Client: How does a small helical protein grip a surface where greasy side chains lie among polar and acidic ones? My target is the YubB ferredoxin-like domain-containing protein from Chryseobacterium, and I have an 83-residue minibinder.

Target: MANWCNNTLVFVGTPGAIEQITVLFNTIAQMGQQIDFEKLPDFLGGTEDHFFCYISYNHDGMVEYETRWTPNIQAVVRIAKHYNVDFTLGYQEISNCLYGMATYANGILKTICLDPMDFGRF

Starting binder: SKRRIFSALFKMKALMILPKEQKKIFYKFLFRTLKKLLNEMTEDQKKRLKKIIKKIKKKTKKDPEANVKEEFKEIAEILKEMQ

Backbone model:
């Protein structure tokens, strides 16, 4: 049984960049489980082993999808650099208590691991 | 489902620490998750949740940094009842 990580992704950028990213994720989603990486832009080269799966939402720069085990932060950074956008990625994999956030702004990636023990406190 | 409940709790937690610029968009993700959970709620829970969401939207439309800690606690109580 594979462990799946849930990813909630938000891009922030120009409307043109956001539209291009939406097209990219639509293209990936239409390929289903058999991704033809030769039909994807070259900047994604090297990210094939940890890629976007089960894209369940894609609108206005907001994307929800799954990855095996952990978040595919490398692939998301490649997209952000290519289109010159920022992002916030929230991820969770409950079975291994993996919770966190990755933010990318002004070329700087920051990650925060969330403590599961604090998870319902406000 | 248990997974969606944790997703909603996670998103509320994340909103407490996100930069101002990104909060507005991330609230959309939270509301989408909560909307999907409505199908798993009793009519009383739905009514309470819809009221809380309306309150959050009103507060955060004017100020994305508005204090919604009490509203998040109320949502967390509803989610706890569902388990």
């Amino acid at each position: 049984m594979a462990n799946w990580c849930n990813n909630t992704l938000v891009f922030v950028g120009t409307p043109g960049a956001i539209e291009q990213i939406t097209v990219l994720f639509n293209t990936i989603a239409q390929m289903g489980q058999q991704i033809d990486f030769e039909k994807l832009p070259d900047f994604l080269g090297g990210t094939e082993d940890h890629f976007f799966c089960y894209i369940s939402y894609n609108h206005d720069g907001m994307v929800e999808y799954e990855t095996r085990w952990t978040p595919n932060i490398q692939a998301v950074v490649r997209i952000a650099k290519h289109y010159n956008v920022d992002f916030t990625l929230g991820y969770q994999e409950i079975s291994n208590c993996l919770y966190g956030m990755a933010t990318y702004a002004n070329g700087i990636l920051k990650t925060i691991c969330l403590d599961p023990m604090d998870f319902g406190r406000f | 489902s248990k997974r969606r409940i944790f997703s909603a709790l996670f998103k509320m937690k994340a909103l407490m620490i996100l930069p101002k610029e990104q909060k507005k968009i991330f609230y959309k993700f939270l509301f989408r998750t909560l909307k999907k959970l409505l199908n798993e709620m009793t009519e009383d829970q739905k009514k309470r949740l819809k009221k809380i969401i309306k309150k959050i939207k009103k507060k955060t439309k004017k100020d994305p940094e508005a204090n919604v800690k009490e509203e998040f606690k109320e949502i967390a109580e509803i989610l706890k009842e569902m388990q």

Consultant: It has to cover nonpolar surface without stranding polar groups away from water or a partner. All the structures and outcomes we discuss are computed, so they are plausible but unconfirmed by measurement.

Client: After changing leucine 9 to asparagine, does the binder hold on more or less avidly?

Consultant: Less avidly, the prediction says, so the starting design remains our baseline, the best so far. Leu9, in binder helix 1, rests against target Phe119. Asparagine probably makes a poor partner for that ring, but the mutant has no reliable placement from which to read contacts.

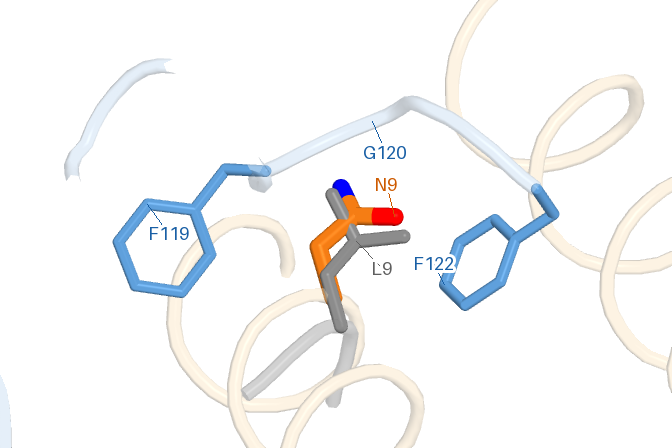
Binder leucine 9 to asparagine near target Phe119, Gly120 and Phe122, with the old side chain gray, the new one orange and target residues blue. Throughout, dashed lines are the polar contacts of just the one model drawn; the text follows the consensus of the predictions, so the two can differ.

Client: Is phenylalanine 29 to histidine, with alanine 76 to serine, bad news for binding?

Consultant: No, predicted binding rises greatly, and this becomes the baseline. In helix 2, Phe29 lies against target Thr8, Val10, Tyr57 and Met62; histidine keeps Val10 and Met62 and reaches Asp60. In helix 4, where alanine only grazes the target, serine hydrogen-bonds to its Gly120 backbone and meets its Phe122. The binder also shifts, gaining hydrogen bonds from helix 1. Both polar replacements may suit their surroundings, but I can't divide the credit.

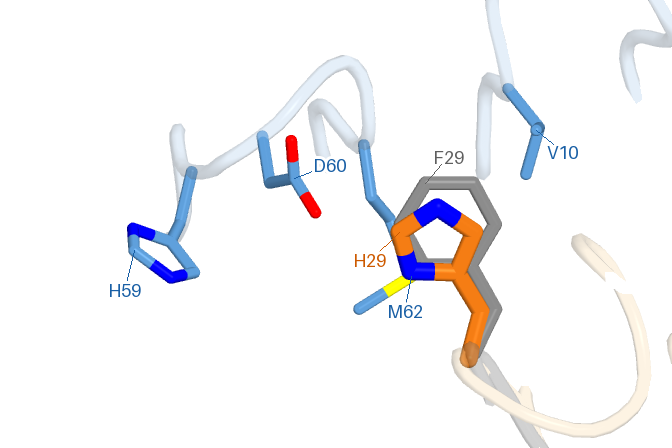
Binder phenylalanine 29 to histidine near target Val10, His59, Asp60 and Met62, with the old binder overlaid on the new pose.

Client: Evaluate arginine 3 to glutamate, phenylalanine 26 to valine and lysine 80 to glutamine: better, worse or equivalent?

Consultant: Equivalent, as modelled, so the baseline stays. Binder position 3 trades a salt bridge with target Glu66 for a backbone hydrogen bond with Gln92. Valine keeps target Val10 but loses Thr88, while glutamine reaches target Phe119. The binder shifts, and the gains and losses may cancel.

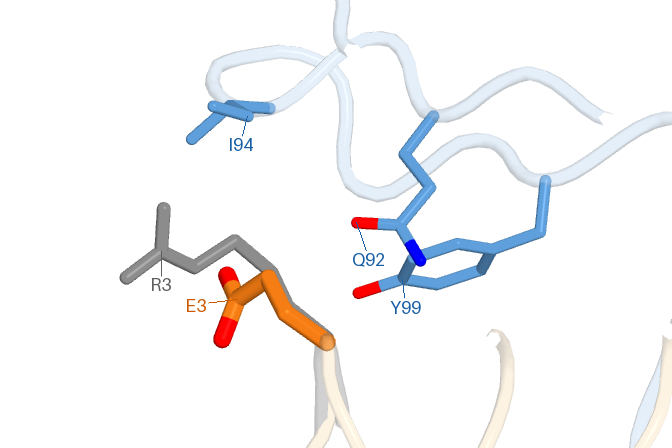
Binder arginine 3 to glutamate near target Gln92, Ile94 and Tyr99, with the old binder overlaid on the new pose.

Client: What is the impact of arginine 3 to glutamate with phenylalanine 6 to tyrosine?

Consultant: Computed binding strength drops sharply, and neither is kept. Binder Phe6 lies across the target strand at Gly90, Tyr91 and Gln92; tyrosine leaves those residues, keeping Tyr99 and Phe119 and adding Leu114. The shifted binder also loses its bonds to target Glu64 and Glu66. Since the previous mutant tolerates the glutamate, I suspect tyrosine's hydroxyl fits poorly, though it isn't tested alone.

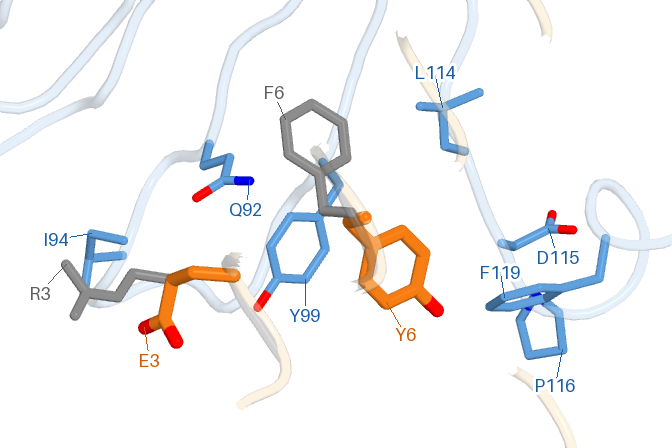
Binder phenylalanine 6 to tyrosine and arginine 3 to glutamate near target Gln92, Tyr99, Leu114 and Phe119, with the old binder overlaid on the new pose.

Client: Does lysine 73 to phenylalanine make binding more or less avid?

Consultant: Apparently neither; predicted binding is unchanged, as is the baseline. The helix 4 lysine leans on target Phe122, whereas the new ring only skims it and Gly120. Putting two aromatics near each other doesn't ensure that they stack.

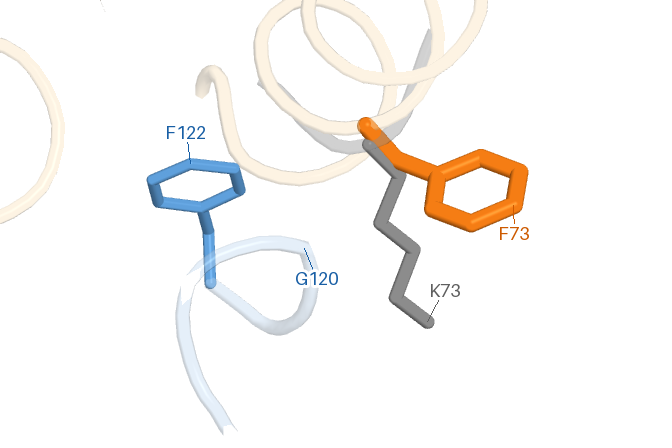
Binder lysine 73 to phenylalanine near target Gly120 and Phe122.

Client: Frankly, are arginine 4 to asparagine, lysine 13 to glutamate and phenylalanine 26 to serine bad news together?

Consultant: Yes, modelled binding suffers badly, so they are dropped. Binder Lys13 donates hydrogen bonds to the backbone of target Asp118 and Arg121, which glutamate cannot do. Serine gives up the ring's contacts with target Val10 and Thr88, while asparagine loses only a glancing touch on target Glu64. The first two losses look likelier to matter.

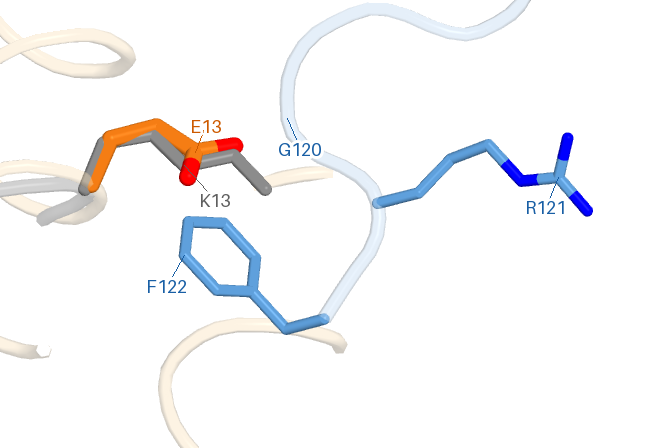
Binder lysine 13 to glutamate near target Gly120, Arg121 and Phe122, with the old binder overlaid on the new pose.

Client: Does glutamine 22 to arginine give a better, worse or equivalent binder?

Consultant: A better one, by prediction, and it is the new baseline. The helix 2 glutamine hardly reaches target Thr88. Arginine lies against target Val12 and forms a salt bridge with Asp86, so its long stem and charged tip seem to suit a nonpolar spot beside an acid.

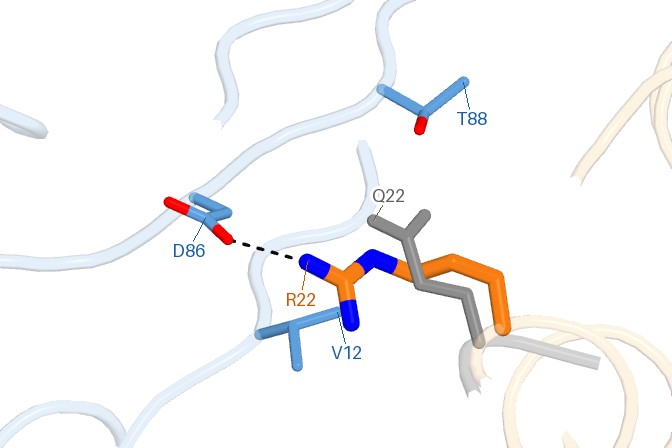
Binder glutamine 22 to arginine near target Val12, Asp86 and Thr88.

Client: Identify the impact of lysine 11 to leucine, isoleucine 25 to valine and glutamate 65 to aspartate.

Consultant: Predicted binding strength increases, and all three join the baseline. Leucine keeps lysine's contact with target Met62 but loses its bonds to Thr8 and Glu64. Valine draws back from target Val12, and binder loop position 65 has no lasting contact either way. Leucine may be cheaper to bury than a charge, but the contacts don't explain the gain.

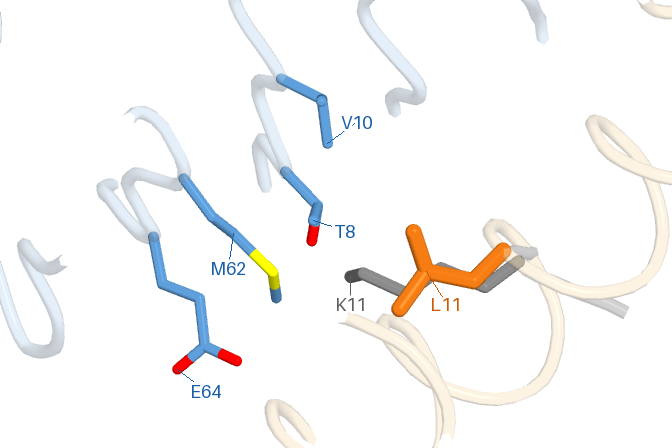
Binder lysine 11 to leucine near target Thr8, Val10, Met62 and Glu64.

Client: After leucine 9 to phenylalanine, lysine 28 to arginine and phenylalanine 72 to tyrosine, is binding more or less avid?

Consultant: Neither, the modelling suggests, so the baseline stands. Binder Phe9 keeps target Phe119 and adds Gly120 and Phe122. Arginine preserves the salt bridge to target Asp60, and tyrosine stays against target Phe122. Each seems to do its predecessor's job.

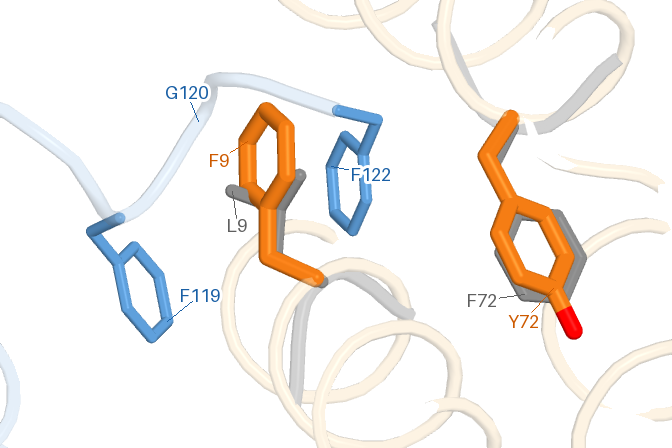
Binder leucine 9 to phenylalanine and phenylalanine 72 to tyrosine near target Phe119, Gly120 and Phe122.

Client: Is threonine 33 to serine bad news?

Consultant: No, it's neutral for predicted binding, and isn't adopted. Both side chains merely brush target Met62 from helix 2, so threonine's extra methyl probably contributes little.

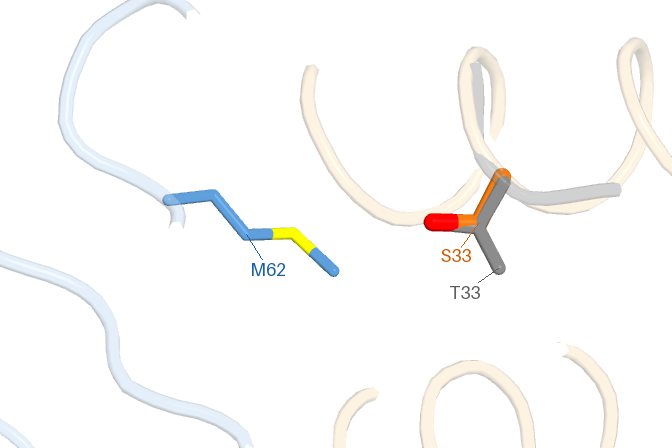
Binder threonine 33 to serine near target Met62.

Client: Evaluate leucine 18 to aspartate with arginine 32 to tyrosine.

Consultant: A far worse binder, as computed, so we keep the baseline. The loop leucine lightly touches target Thr88; aspartate finds no stable partner. Binder Arg32 meets target His59 and pairs with Asp60, whereas tyrosine contacts target Thr8, Tyr57, Met62 and Glu64 with the binder docked differently. Those new contacts apparently don't repay losing the original arrangement, and either mutation could be responsible.

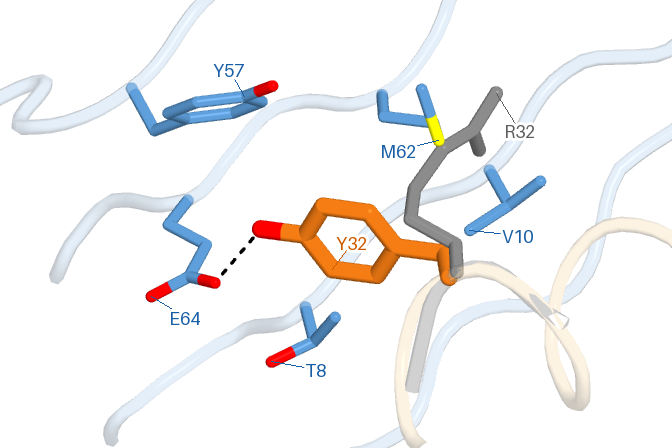
Binder arginine 32 to tyrosine near target Thr8, Tyr57, Met62 and Glu64, with the old binder overlaid on the new pose.

Client: What does histidine 29 to asparagine do to binding strength?

Consultant: It is expected to decrease, so histidine stays. The ring spans target Val10, Asp60 and Met62, while asparagine retains only Met62. Polarity alone seems insufficient without the ring's reach.

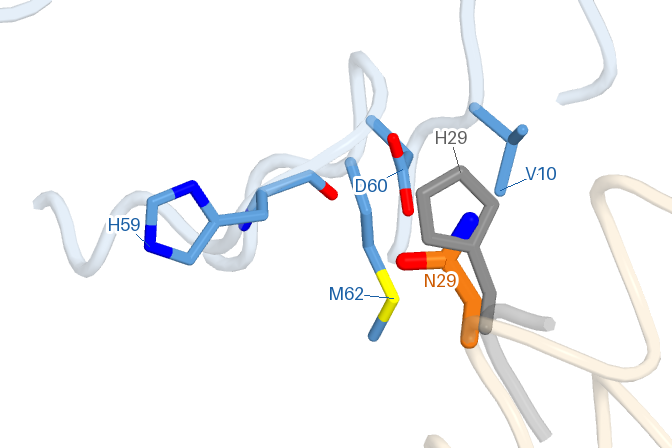
Binder histidine 29 to asparagine near target Val10, His59, Asp60 and Met62.

Client: With phenylalanine 26 to isoleucine and lysine 73 to arginine, is the grip tighter or looser?

Consultant: It looks unchanged in the prediction, and neither is carried forward. Isoleucine keeps target Val10 but loses Thr88. Arginine hydrogen-bonds to the backbone of target Phe122, a residue that lysine now scarcely reaches, while binder Lys13 loses its bond to target Asp118. These changes may offset one another.

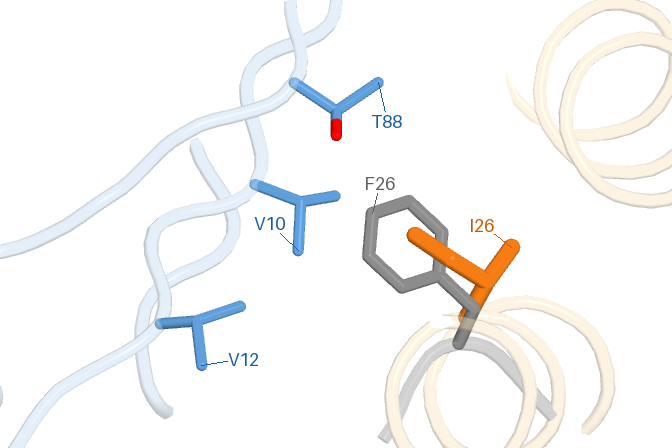
Binder phenylalanine 26 to isoleucine near target Val10, Val12 and Thr88.

Client: Do serine 1 to arginine, phenylalanine 6 to glutamate and lysine 13 to leucine spell trouble?

Consultant: Yes, predicted binding suffers, and the baseline holds. Binder position 1 has no settled contact either way. Glutamate abandons the ring's seat on target Gly90, Tyr91, Gln92, Tyr99 and Phe119. Leucine touches target Leu114 and Phe122 but cannot replace lysine's hydrogen bonds. Either loss could account for the decline.

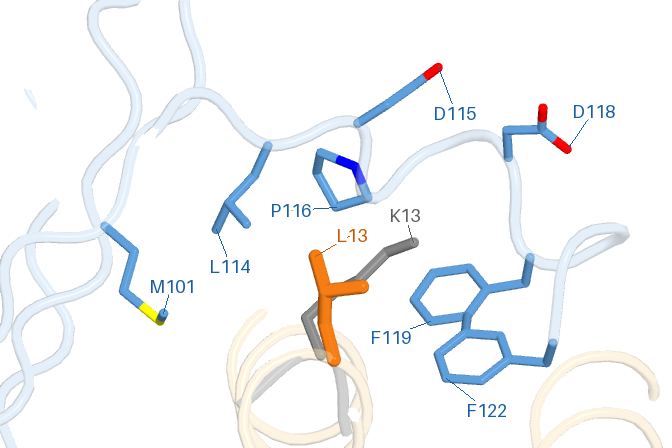
Binder lysine 13 to leucine near target Leu114, Asp118, Phe119 and Phe122.

Client: Take phenylalanine 6 to tryptophan, serine 7 to lysine and serine 76 to valine: better, worse or equivalent?

Consultant: Much worse, as modelled, so none is kept. Tryptophan holds target Tyr99 and Phe119 but loses Gly90 through Gln92, perhaps through bulk. Lysine replaces serine's hydrogen bonds to target Thr8 and Glu64 with a Glu64 salt bridge. Valine has no hydroxyl to bond with target Gly120. The blame can't be assigned to just one.

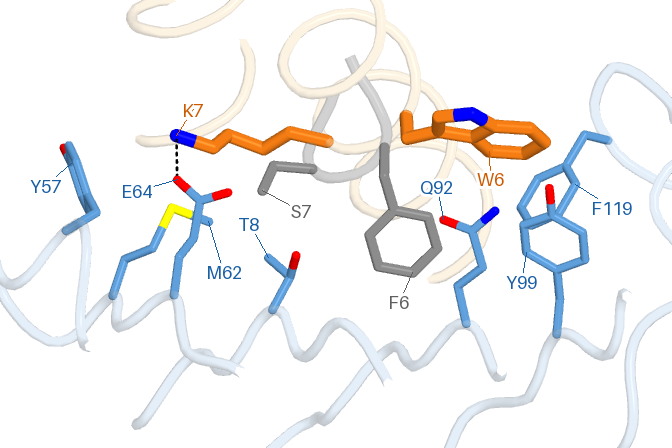
Binder phenylalanine 6 to tryptophan and serine 7 to lysine near target Thr8, Met62, Glu64, Tyr99 and Phe119.

Client: Identify the impact of arginine 3 to glutamine.

Consultant: Computed binding strength is unaffected, and arginine stays. It bonds to target Tyr54, Ser56 and Glu66; glutamine instead hydrogen-bonds to target Thr8 and the Asn7 backbone. The Glu66 salt bridge therefore seems replaceable by other polar contacts.

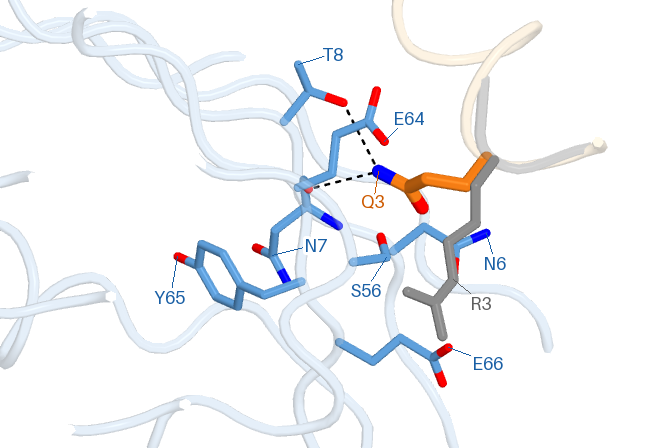
Binder arginine 3 to glutamine near target Asn7, Thr8, Ser56 and Glu66.

Client: After phenylalanine 26 to lysine and serine 76 to valine, does it bind more or less avidly?

Consultant: Less avidly, by prediction, leaving the baseline in place. Lysine hydrogen-bonds to target Thr88 but gives up Val10, and valine again forfeits the bond to target Gly120. Both mutants carrying this valine fare worse, which is suggestive, though neither isolates it.

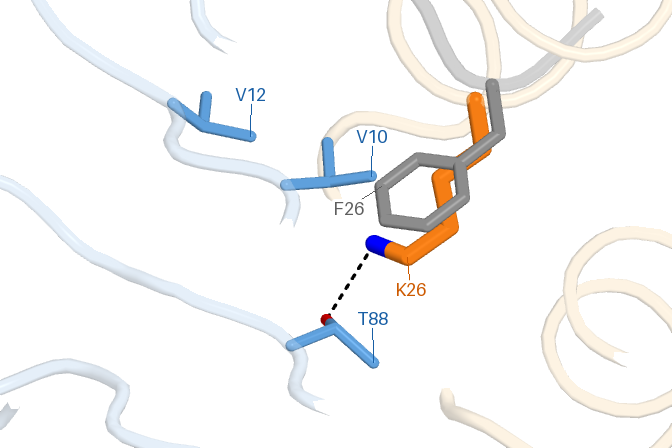
Binder phenylalanine 26 to lysine near target Val10, Val12 and Thr88.

Client: Is it bad news to combine isoleucine 17 to phenylalanine, arginine 22 to lysine and histidine 29 to isoleucine?

Consultant: Yes, binding is expected to suffer, so they are left out. Binder position 17 still meets target Met101. Lysine retains the salt bridge to target Asp86 but loses Val12, and the new isoleucine retains target Val10 and Met62 but loses Asp60. Each of those two may satisfy only part of a mixed patch.

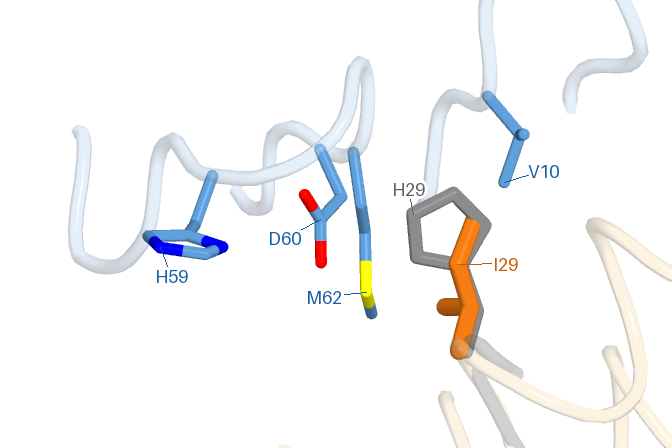
Binder histidine 29 to isoleucine near target Val10, His59, Asp60 and Met62.

Client: Which design comes out best overall?

Consultant: The one combining lysine 11 to leucine, glutamine 22 to arginine, isoleucine 25 to valine, phenylalanine 29 to histidine, glutamate 65 to aspartate and alanine 76 to serine. It is predicted to bind far better than the start, with a confidently modelled interface.

Its sequence: SKRRIFSALFLMKALMILPKERKKVFYKHLFRTLKKLLNEMTEDQKKRLKKIIKKIKKKTKKDPDANVKEEFKEISEILKEMQ

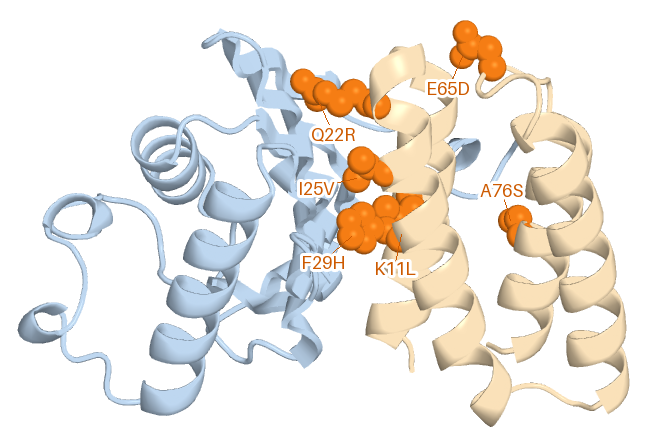
The whole final complex, with the target pale blue, the binder pale orange and side chains that differ from the start as orange spheres.

Client: So what does this target want from a binder?

Consultant: The predictions favor a nonpolar face on helix 1: binder Phe6 and Phe10 over the target strand around Gly90, leucine or phenylalanine at 9 against target Phe119, and Ile17 on target Met101. Binder Met12, Met16 and Phe72 gather around target Phe122. Hydrogen-bond donors complete that side, with binder Lys13 and Ser76 holding the target's backbone from Asp118 to Arg121, and binder Ser7 engaging target Thr8 and Glu64.

On helix 2, they favor side chains that meet both nonpolar and acidic neighbors: Arg22 for target Val12 and Asp86, and His29 for target Val10, Met62 and Asp60. Binder Lys28 and Arg32 also pair with that Asp60. Position 26 appears to want a hydrophobe on target Val10, though not necessarily an aromatic one. Binder positions 3, 33 and 73 allow some variation.

They disfavor asparagine at binder position 9 or 29. Less certainly, because the mutations come in groups, they argue against replacing binder Phe6, Lys13 or Ser76, making position 26 polar, or combining aspartate at 18 with tyrosine at 32.